# Mutations in a minibinder against a *Phenylobacterium* cupin domain-containing protein

Target, a cupin domain-containing protein from *Phenylobacterium* sp.: MAALAAITTLAAPASAQPDPKALAYKLPDQIAWQGDPVKGPLTYALWGDPAKPGPYAILVKWPPHQMSRPHTHPNDRHVYVISGTWWVGTGQTFSPDTTMPIPAGSVVTHFARQWHYDGAKDEAAVLEITGEGPQ

Starting minibinder, 67 residues: ETVRERARRAVALIDANGEEGNPEADELRRLYQRVLDLIEREGLAEDDPRVQAVMKDARDVYAMILV

Folding the sequences together gives this model.
């Protein structure tokens, strides 16, 4: 009650604040990113769970200079680049210098069981990923 | 879902993907197998701090190959 009521009461002045029964929101600085950026990118689940069967959507934040090694997933993955530049490569040989830059606004499908690797170089990258779990 | 169920599914998925030699996949497999060993071989409860610490490490590494 207090947390939701506090959100509602902060909406009191100039414009009508959204009805919390109709919508919930998180501004960018309110997103509770999870993980350890030394070990992997940060994540935030929008809905579902990518480790379980069923549909999911997550946000992913690649810190600068972090890139995965070649791997596959059993299902298609659909990516929208929200901000920054995302760098992608394909095949089983890790070749980060030949990765392709995918700028914000781009859409990408990682097809099921195809070898790929990806991450960020100088600029962090934020993605939305949707798909069918498990992955 | 229990910790055991999640860890067992993760190990099976890593094995099915054929990612032997990928350092993140290899480490992730070892971490989830360690969770299973702590629960099944050493008899620790799933909420034991040692089990939860390894689970946290596994989730952090999982993010690397989630994409």
């Amino acid at each position: 009650m207090a947390a939701l009521a506090a959100i509602t009461t902060l909406a009191a002045p100039a414009s009508a604040q959204p009805d919390p029964k109709a919508l919930a929101y998180k501004l960018p600085d309110q997103i509770a990113w999870q993980g350890d950026p030394v070990k992997g990118p940060l994540t935030y689940a929008l809905w579902g769970d990518p480790a379980k069967p069923g549909p999911y959507a997550i946000l992913v934040k690649w810190p600068p200079h972090q890139m995965s090694r070649p791997h596959t997933h059993p299902n298609d993955r659909h990516v929208y680049v929200i901000s920054g530049t995302w760098w992608v490569g394909t095949g089983q040989t890790f070749s980060p210098d030949t990765t392709m830059p995918i700028p914000a606004g781009s859409v990408v499908t990682h097809f099921a069981r195809q070898w790929h690797y990806d991450g960020a170089k100088d600029e962090a990258a934020v993605l939305e990923i949707t798909g069918e779990g498990p992955q | 879902e229990t910790v055991r169920e999640r860890a067992r599914r993760a190990v099976a998925l890593i094995d099915a993907n054929g990612e032997e030699g990928n350092p993140e996949a290899d480490e992730l497999r070892r971490l989830y197998q360690r969770v299973l060993d702590l629960i099944e071989r050493e008899g620790l409860a799933e909420d034991d701090p040692r089990v939860q610490a390894v689970m946290k490490d596994a989730r952090d590494v999982y993010a690397m190959i989630l994409v």

The binder's C-terminal residues lay against target strands bearing nonpolar side chains (Ile58, Val60, Trp62, Trp86) and polar ones (Arg77, His110, His116). Its three helices and the loop after helix 1 met the surrounding target loops, chiefly Gly35–Pro41, Asp49–Lys52 and Ser68–Pro74.

Every effect reported here rests on a computed assessment of a predicted interface, so neither structures nor outcomes were measured. Each round modified the current lead, the best design up to that point, and was compared with it.

## Round 1: p.Ile65Val

The p.Ile65Val variant ranked far lower than the starting design. At the end of helix 3, Ile65 had rested against target His71, with backbone hydrogen bonds to His71 and His73. Valine is smaller and less favorable in helices, but no reliable complex was predicted to show whether either property mattered.

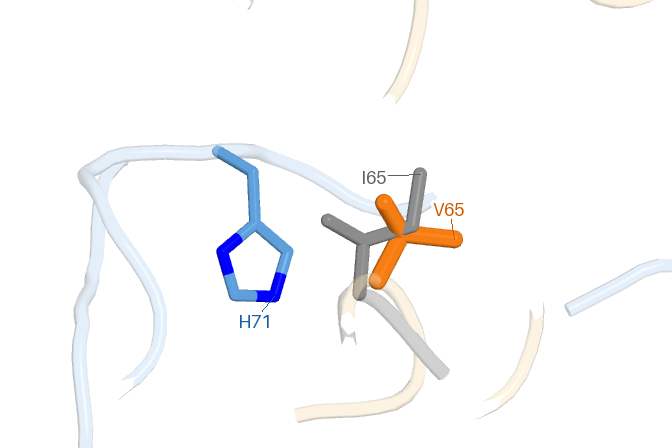
p.Ile65Val beside target His71, with the old side chain gray, the new one orange and target residues blue. These views use one predicted model apiece and draw its polar contacts as dashes; the description keeps to bonds found in a majority of the models.

## Round 2: p.Met64Val

The predicted effect of p.Met64Val was strongly negative. Met64, in helix 3, had nestled among target Gly40, Pro41, Trp62, Gln66 and Ser68. The variant could not be placed with confidence; short, branched valine probably could not span this surface.

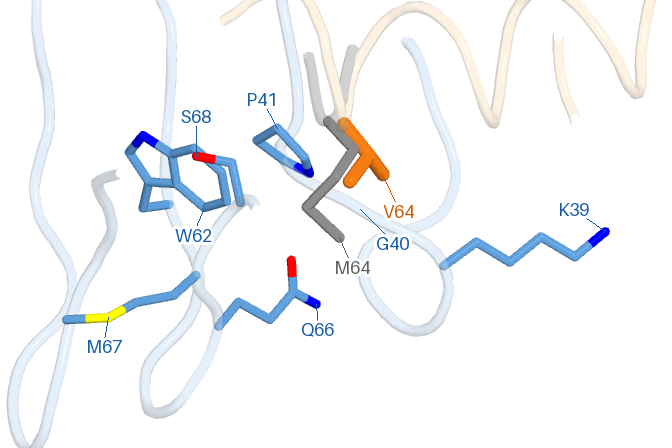
p.Met64Val near target Pro41, Trp62 and Gln66.

## Round 3: p.Glu19Asp

With p.Glu19Asp, the design ranked far higher and became the current lead. This binder loop residue kept its contact with target His71 and its hydrogen bonds to Thr72, while losing contact with Trp115. The shorter side chain may have made the same bonds at less cost in flexibility, although the contacts alone did not explain so large a gain.

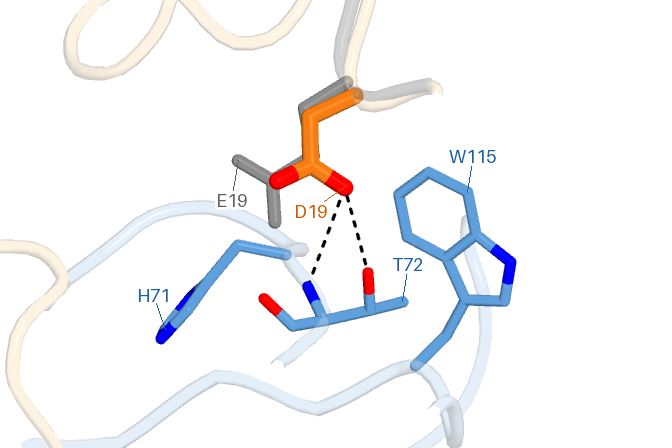
p.Glu19Asp with target His71, Thr72 and Trp115.

## Round 4: p.Ala10Met and p.Ala25Ser

Together, p.Ala10Met and p.Ala25Ser had a positive predicted effect, and both were carried forward. Met10 in helix 1 reached target Ala51, which alanine had not, whereas position 25 in helix 2 stayed off the interface. The binder's tail lost backbone hydrogen bonds to target His71 and Arg77. Neither mutation was tested alone, so neither could be credited.

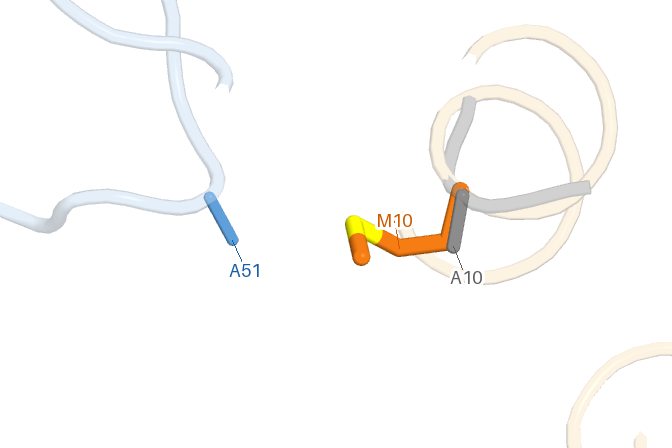
p.Ala10Met beside target Ala51.

## Round 5: p.Asp19Tyr

The p.Asp19Tyr mutation lowered the ranking. In the current lead, Asp19 touched target Trp115 and hydrogen-bonded to the Thr72 backbone. Tyrosine kept that bond but leaned on His71 and Thr72 instead, suggesting that a bulky ring fitted this spot less well.

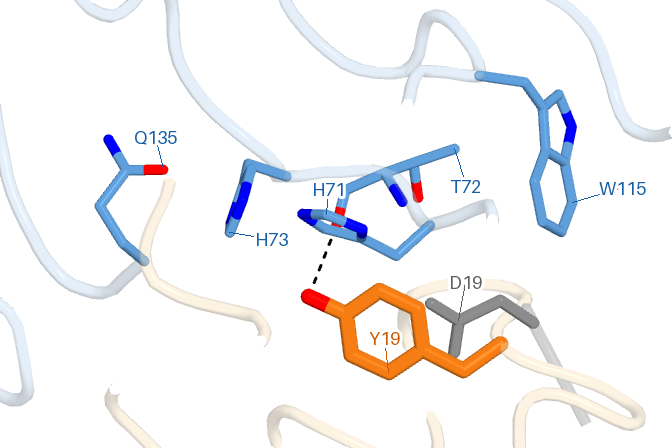
p.Asp19Tyr among target His71, Thr72 and Trp115.

## Round 6: p.Asp19Val and p.Asp60Lys

The combination of p.Asp19Val and p.Asp60Lys ranked far lower. Valine removed a polar group beside target Thr72, while lysine reversed a helix 3 charge near target Asp36 and Lys39. No dependable binding arrangement emerged, and the two effects could not be separated.

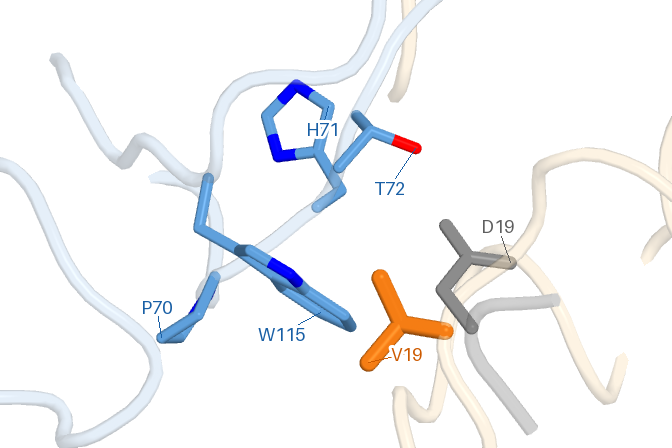
p.Asp19Val near target His71, Thr72 and Trp115.

## Round 7: p.Met64Gln

For p.Met64Gln, the predicted effect was negative. Glutamine touched target Lys39 and hydrogen-bonded to its backbone, abandoning methionine's contacts around Pro41 and Trp62. The polar bond apparently did not repay the lost nonpolar packing.

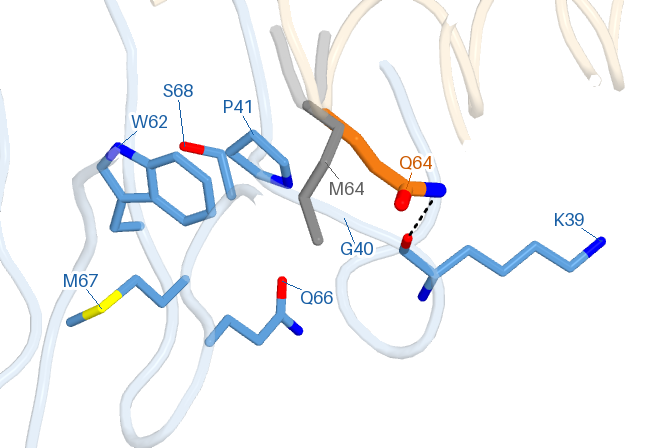
p.Met64Gln with target Lys39, Pro41 and Trp62.

## Round 8: p.Ile65Ala

The design carrying p.Ile65Ala ranked much lower. Alanine only grazed target His71, where isoleucine had packed. Binder Asp19 also lost its bond to target Thr72, and binder Val67 its contacts with target Trp86 and His110. Taken with the valine result, this suggested that isoleucine's bulk helped seat the tail.

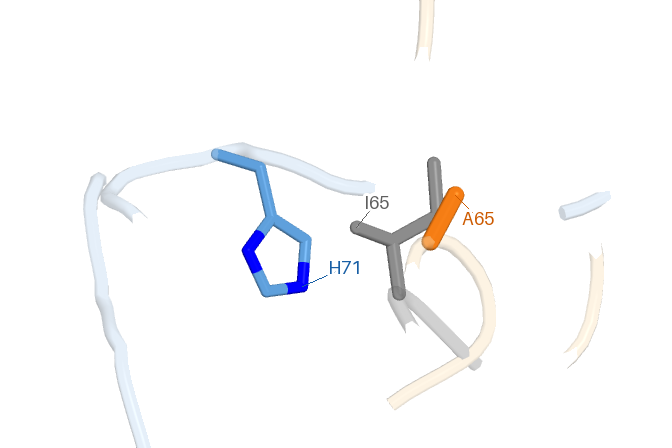
p.Ile65Ala beside target His71.

## Round 9: p.Met64Lys

A negative predicted effect followed p.Met64Lys. Of methionine's target partners, lysine retained only Pro41. It had the length, but its charged tip was probably ill suited to the surface around Trp62.

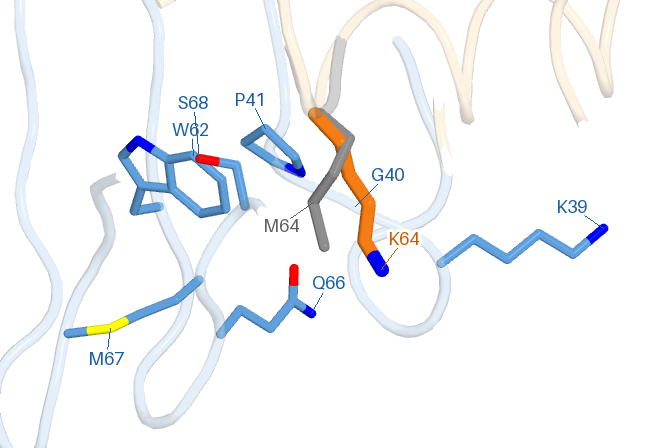
p.Met64Lys near target Pro41, Trp62 and Ser68.

## Round 10: p.Met64Ser

The p.Met64Ser variant ranked far below the current lead. Its position on the target was uncertain, leaving no new contacts to interpret. Small, polar serine presumably could not replace methionine's packing against target Pro41 and Trp62.

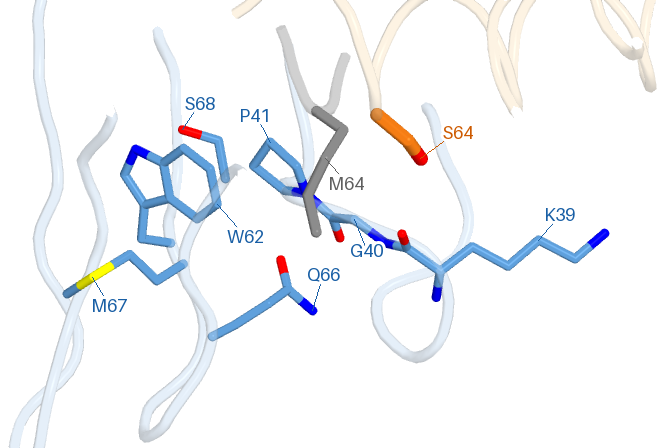
p.Met64Ser with target Pro41, Trp62 and Gln66.

## Round 11: p.Arg9Tyr and p.Ala63Trp

Pairing p.Arg9Tyr with p.Ala63Trp had a strongly negative predicted effect. Arg9 in helix 1 had bonded to the target Ala51 backbone and touched Lys52 and Pro53; Ala63 in helix 3 had sat against target Pro41. Tryptophan may have crowded Pro41, but without a trustworthy complex or separate variants the cause remained open.

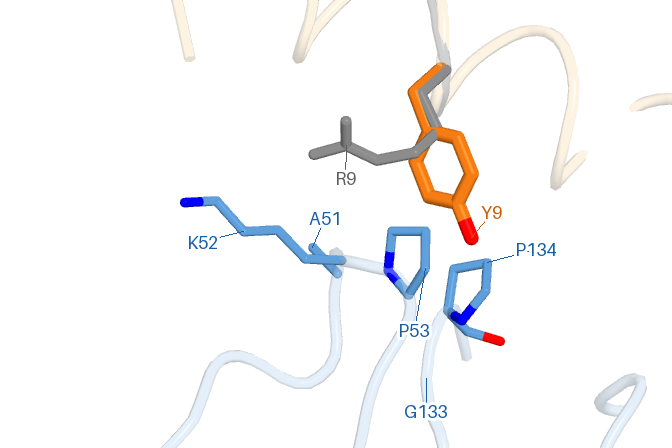
p.Arg9Tyr, overlaid on the earlier design's pose, near target Ala51, Lys52 and Pro53.

## Round 12: p.Leu28Ala

The p.Leu28Ala variant ranked higher and became the current lead. Neither residue at this helix 2 position made lasting contact with the target. Elsewhere, binder Glu1 gained a salt bridge to target Lys52, binder Arg9 traded its hydrogen bond to target Ala51 for packing, and binder Met10 left Ala51. The benefit was presumably indirect, perhaps through a shift between helices.

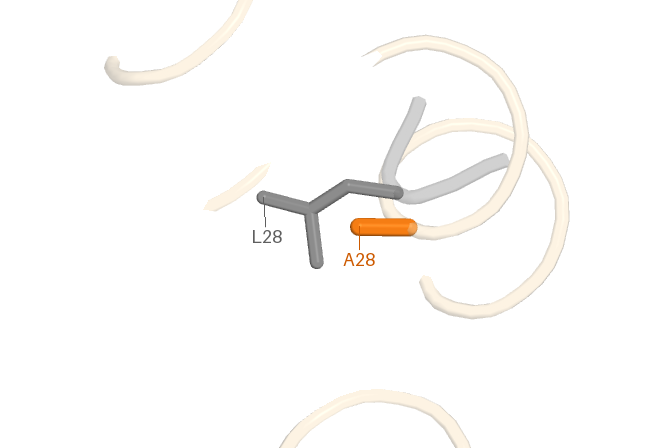
p.Leu28Ala, with no target residue close enough to draw.

## Round 13: p.Arg6Gln

The predicted effect of p.Arg6Gln was negative. Arg6 in helix 1 had formed a salt bridge with target Asp49, whereas glutamine found no stable partner. That charge pair apparently outweighed any repulsion between arginine and nearby target Lys52.

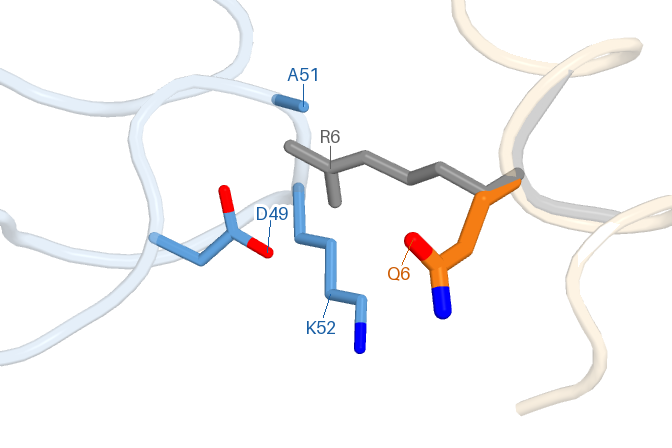
p.Arg6Gln with target Asp49, Ala51 and Lys52.

## Round 14: p.Asp60Phe

With p.Asp60Phe, the design ranked far lower. Asp60 had lain against target Gly35, Asp36 and Lys39. Although phenylalanine removed a like-charge pairing with Asp36, no convincing complex was predicted, possibly because this polar loop could not accommodate a large hydrophobic ring.

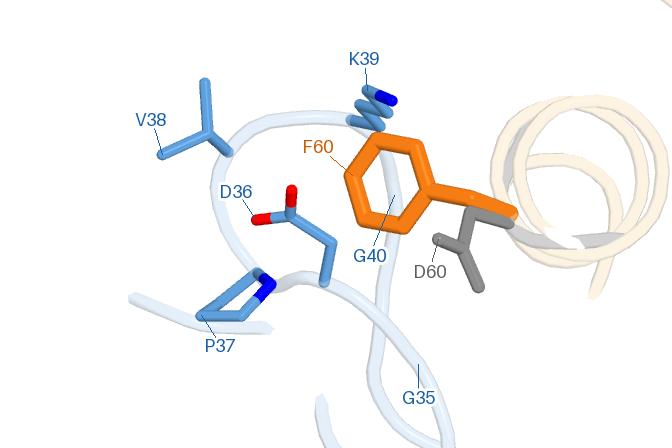
p.Asp60Phe, overlaid on the earlier design's pose, near target Gly35, Asp36 and Lys39.

## Round 15: p.Arg9Trp

The p.Arg9Trp mutation had a negative predicted effect. Arginine had touched target Ala51 and Lys52. Tryptophan kept the Lys52 contact without the like charge and hydrogen-bonded to the Ala51 backbone, so local contacts did not explain the decline. Farther away, binder Asn17 lost a hydrogen bond to target His73.

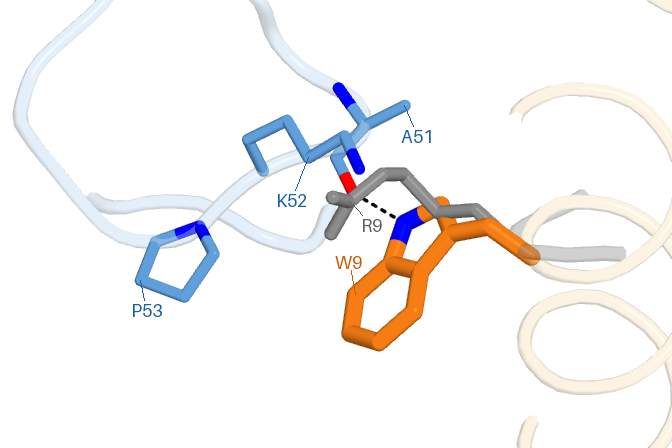
p.Arg9Trp beside target Ala51, Lys52 and Pro53.

## Round 16: p.Lys56Arg

The ranking was essentially unchanged by p.Lys56Arg, which was not retained. Lys56 in helix 3 had only brushed target Gly35 and Asp36, and arginine made no persistent contact, consistent with a charge-preserving swap at the interface's edge.

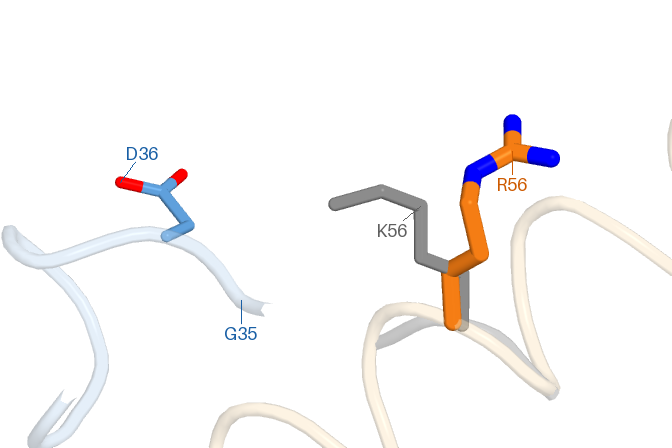
p.Lys56Arg near target Gly35 and Asp36.

## Round 17: p.Met64His

The p.Met64His variant ranked lower. Histidine still touched target Pro41 and Trp62 and added a hydrogen bond to the Lys39 backbone, but lost Gly40 and Gln66. Its rigid, polar ring probably followed this surface less closely than flexible methionine.

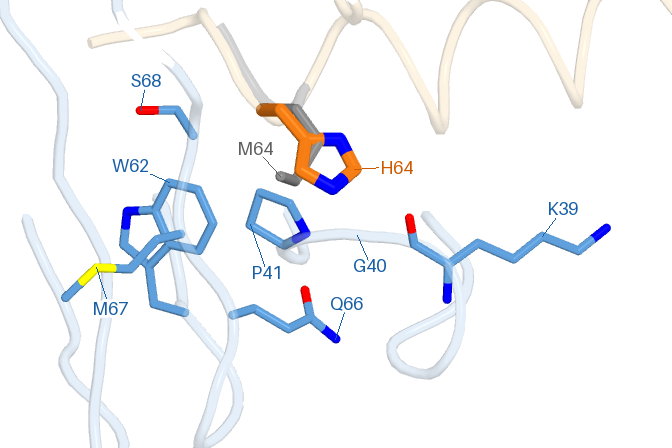
p.Met64His among target Lys39, Pro41 and Trp62.

## Round 18: p.Asp19Asn

The predicted effect of p.Asp19Asn was roughly neutral, and Asp19 was kept. Asparagine preserved the contact with target His71 and the bond to the Thr72 backbone, though not the Trp115 contact. Size and hydrogen bonding therefore seemed more important here than charge.

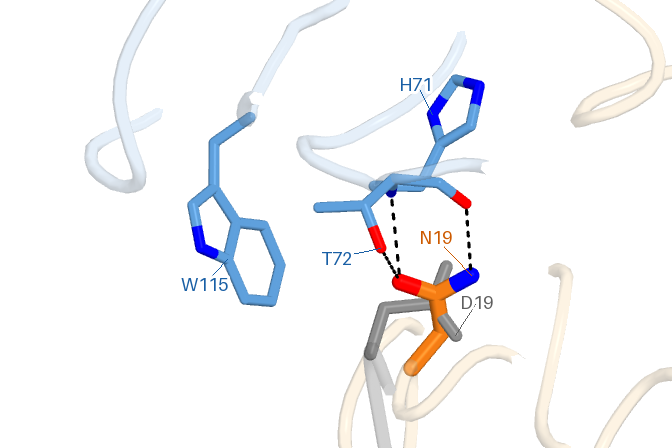
p.Asp19Asn with target His71, Thr72 and Trp115.

## Final design: p.Ala10Met, p.Glu19Asp, p.Ala25Ser and p.Leu28Ala

The best design, from round 12, ranked far higher than the start, and its interface was predicted with confidence.

Final sequence: ETVRERARRMVALIDANGDEGNPESDEARRLYQRVLDLIEREGLAEDDPRVQAVMKDARDVYAMILV

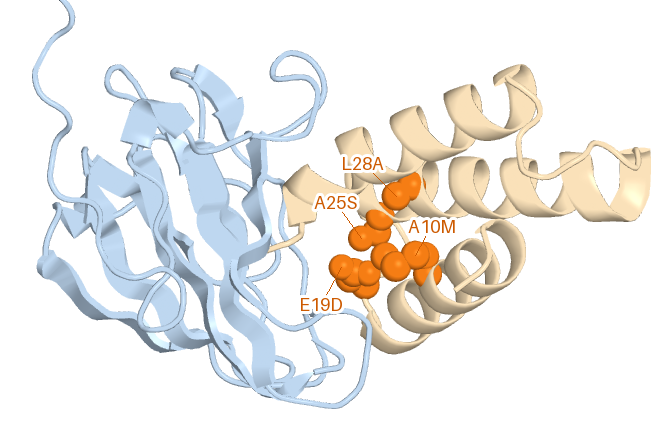
The final complex, with the target pale blue, the binder pale orange and side chains differing from the start as orange spheres.

The predictions favored a binder anchored by its C-terminal end, with long, flexible, nonpolar methionine at position 64 against target Pro41 and Trp62, and isoleucine at 65 against target His71. Binder Leu66 and Val67 supplied further packing and backbone hydrogen bonds but were never varied. Around this anchor, the predictions favored a short hydrogen-bonding residue at 19, aspartate or asparagine, facing target Thr72, and arginine at 6 opposite target Asp49. Away from the interface, alanine was preferred to leucine at 28.

The changes to avoid, on these predictions, were smaller side chains at binder positions 64 and 65, polar or charged ones at 64, loss of the positive charge at 6, and large aromatic rings at 9, 19 or 60.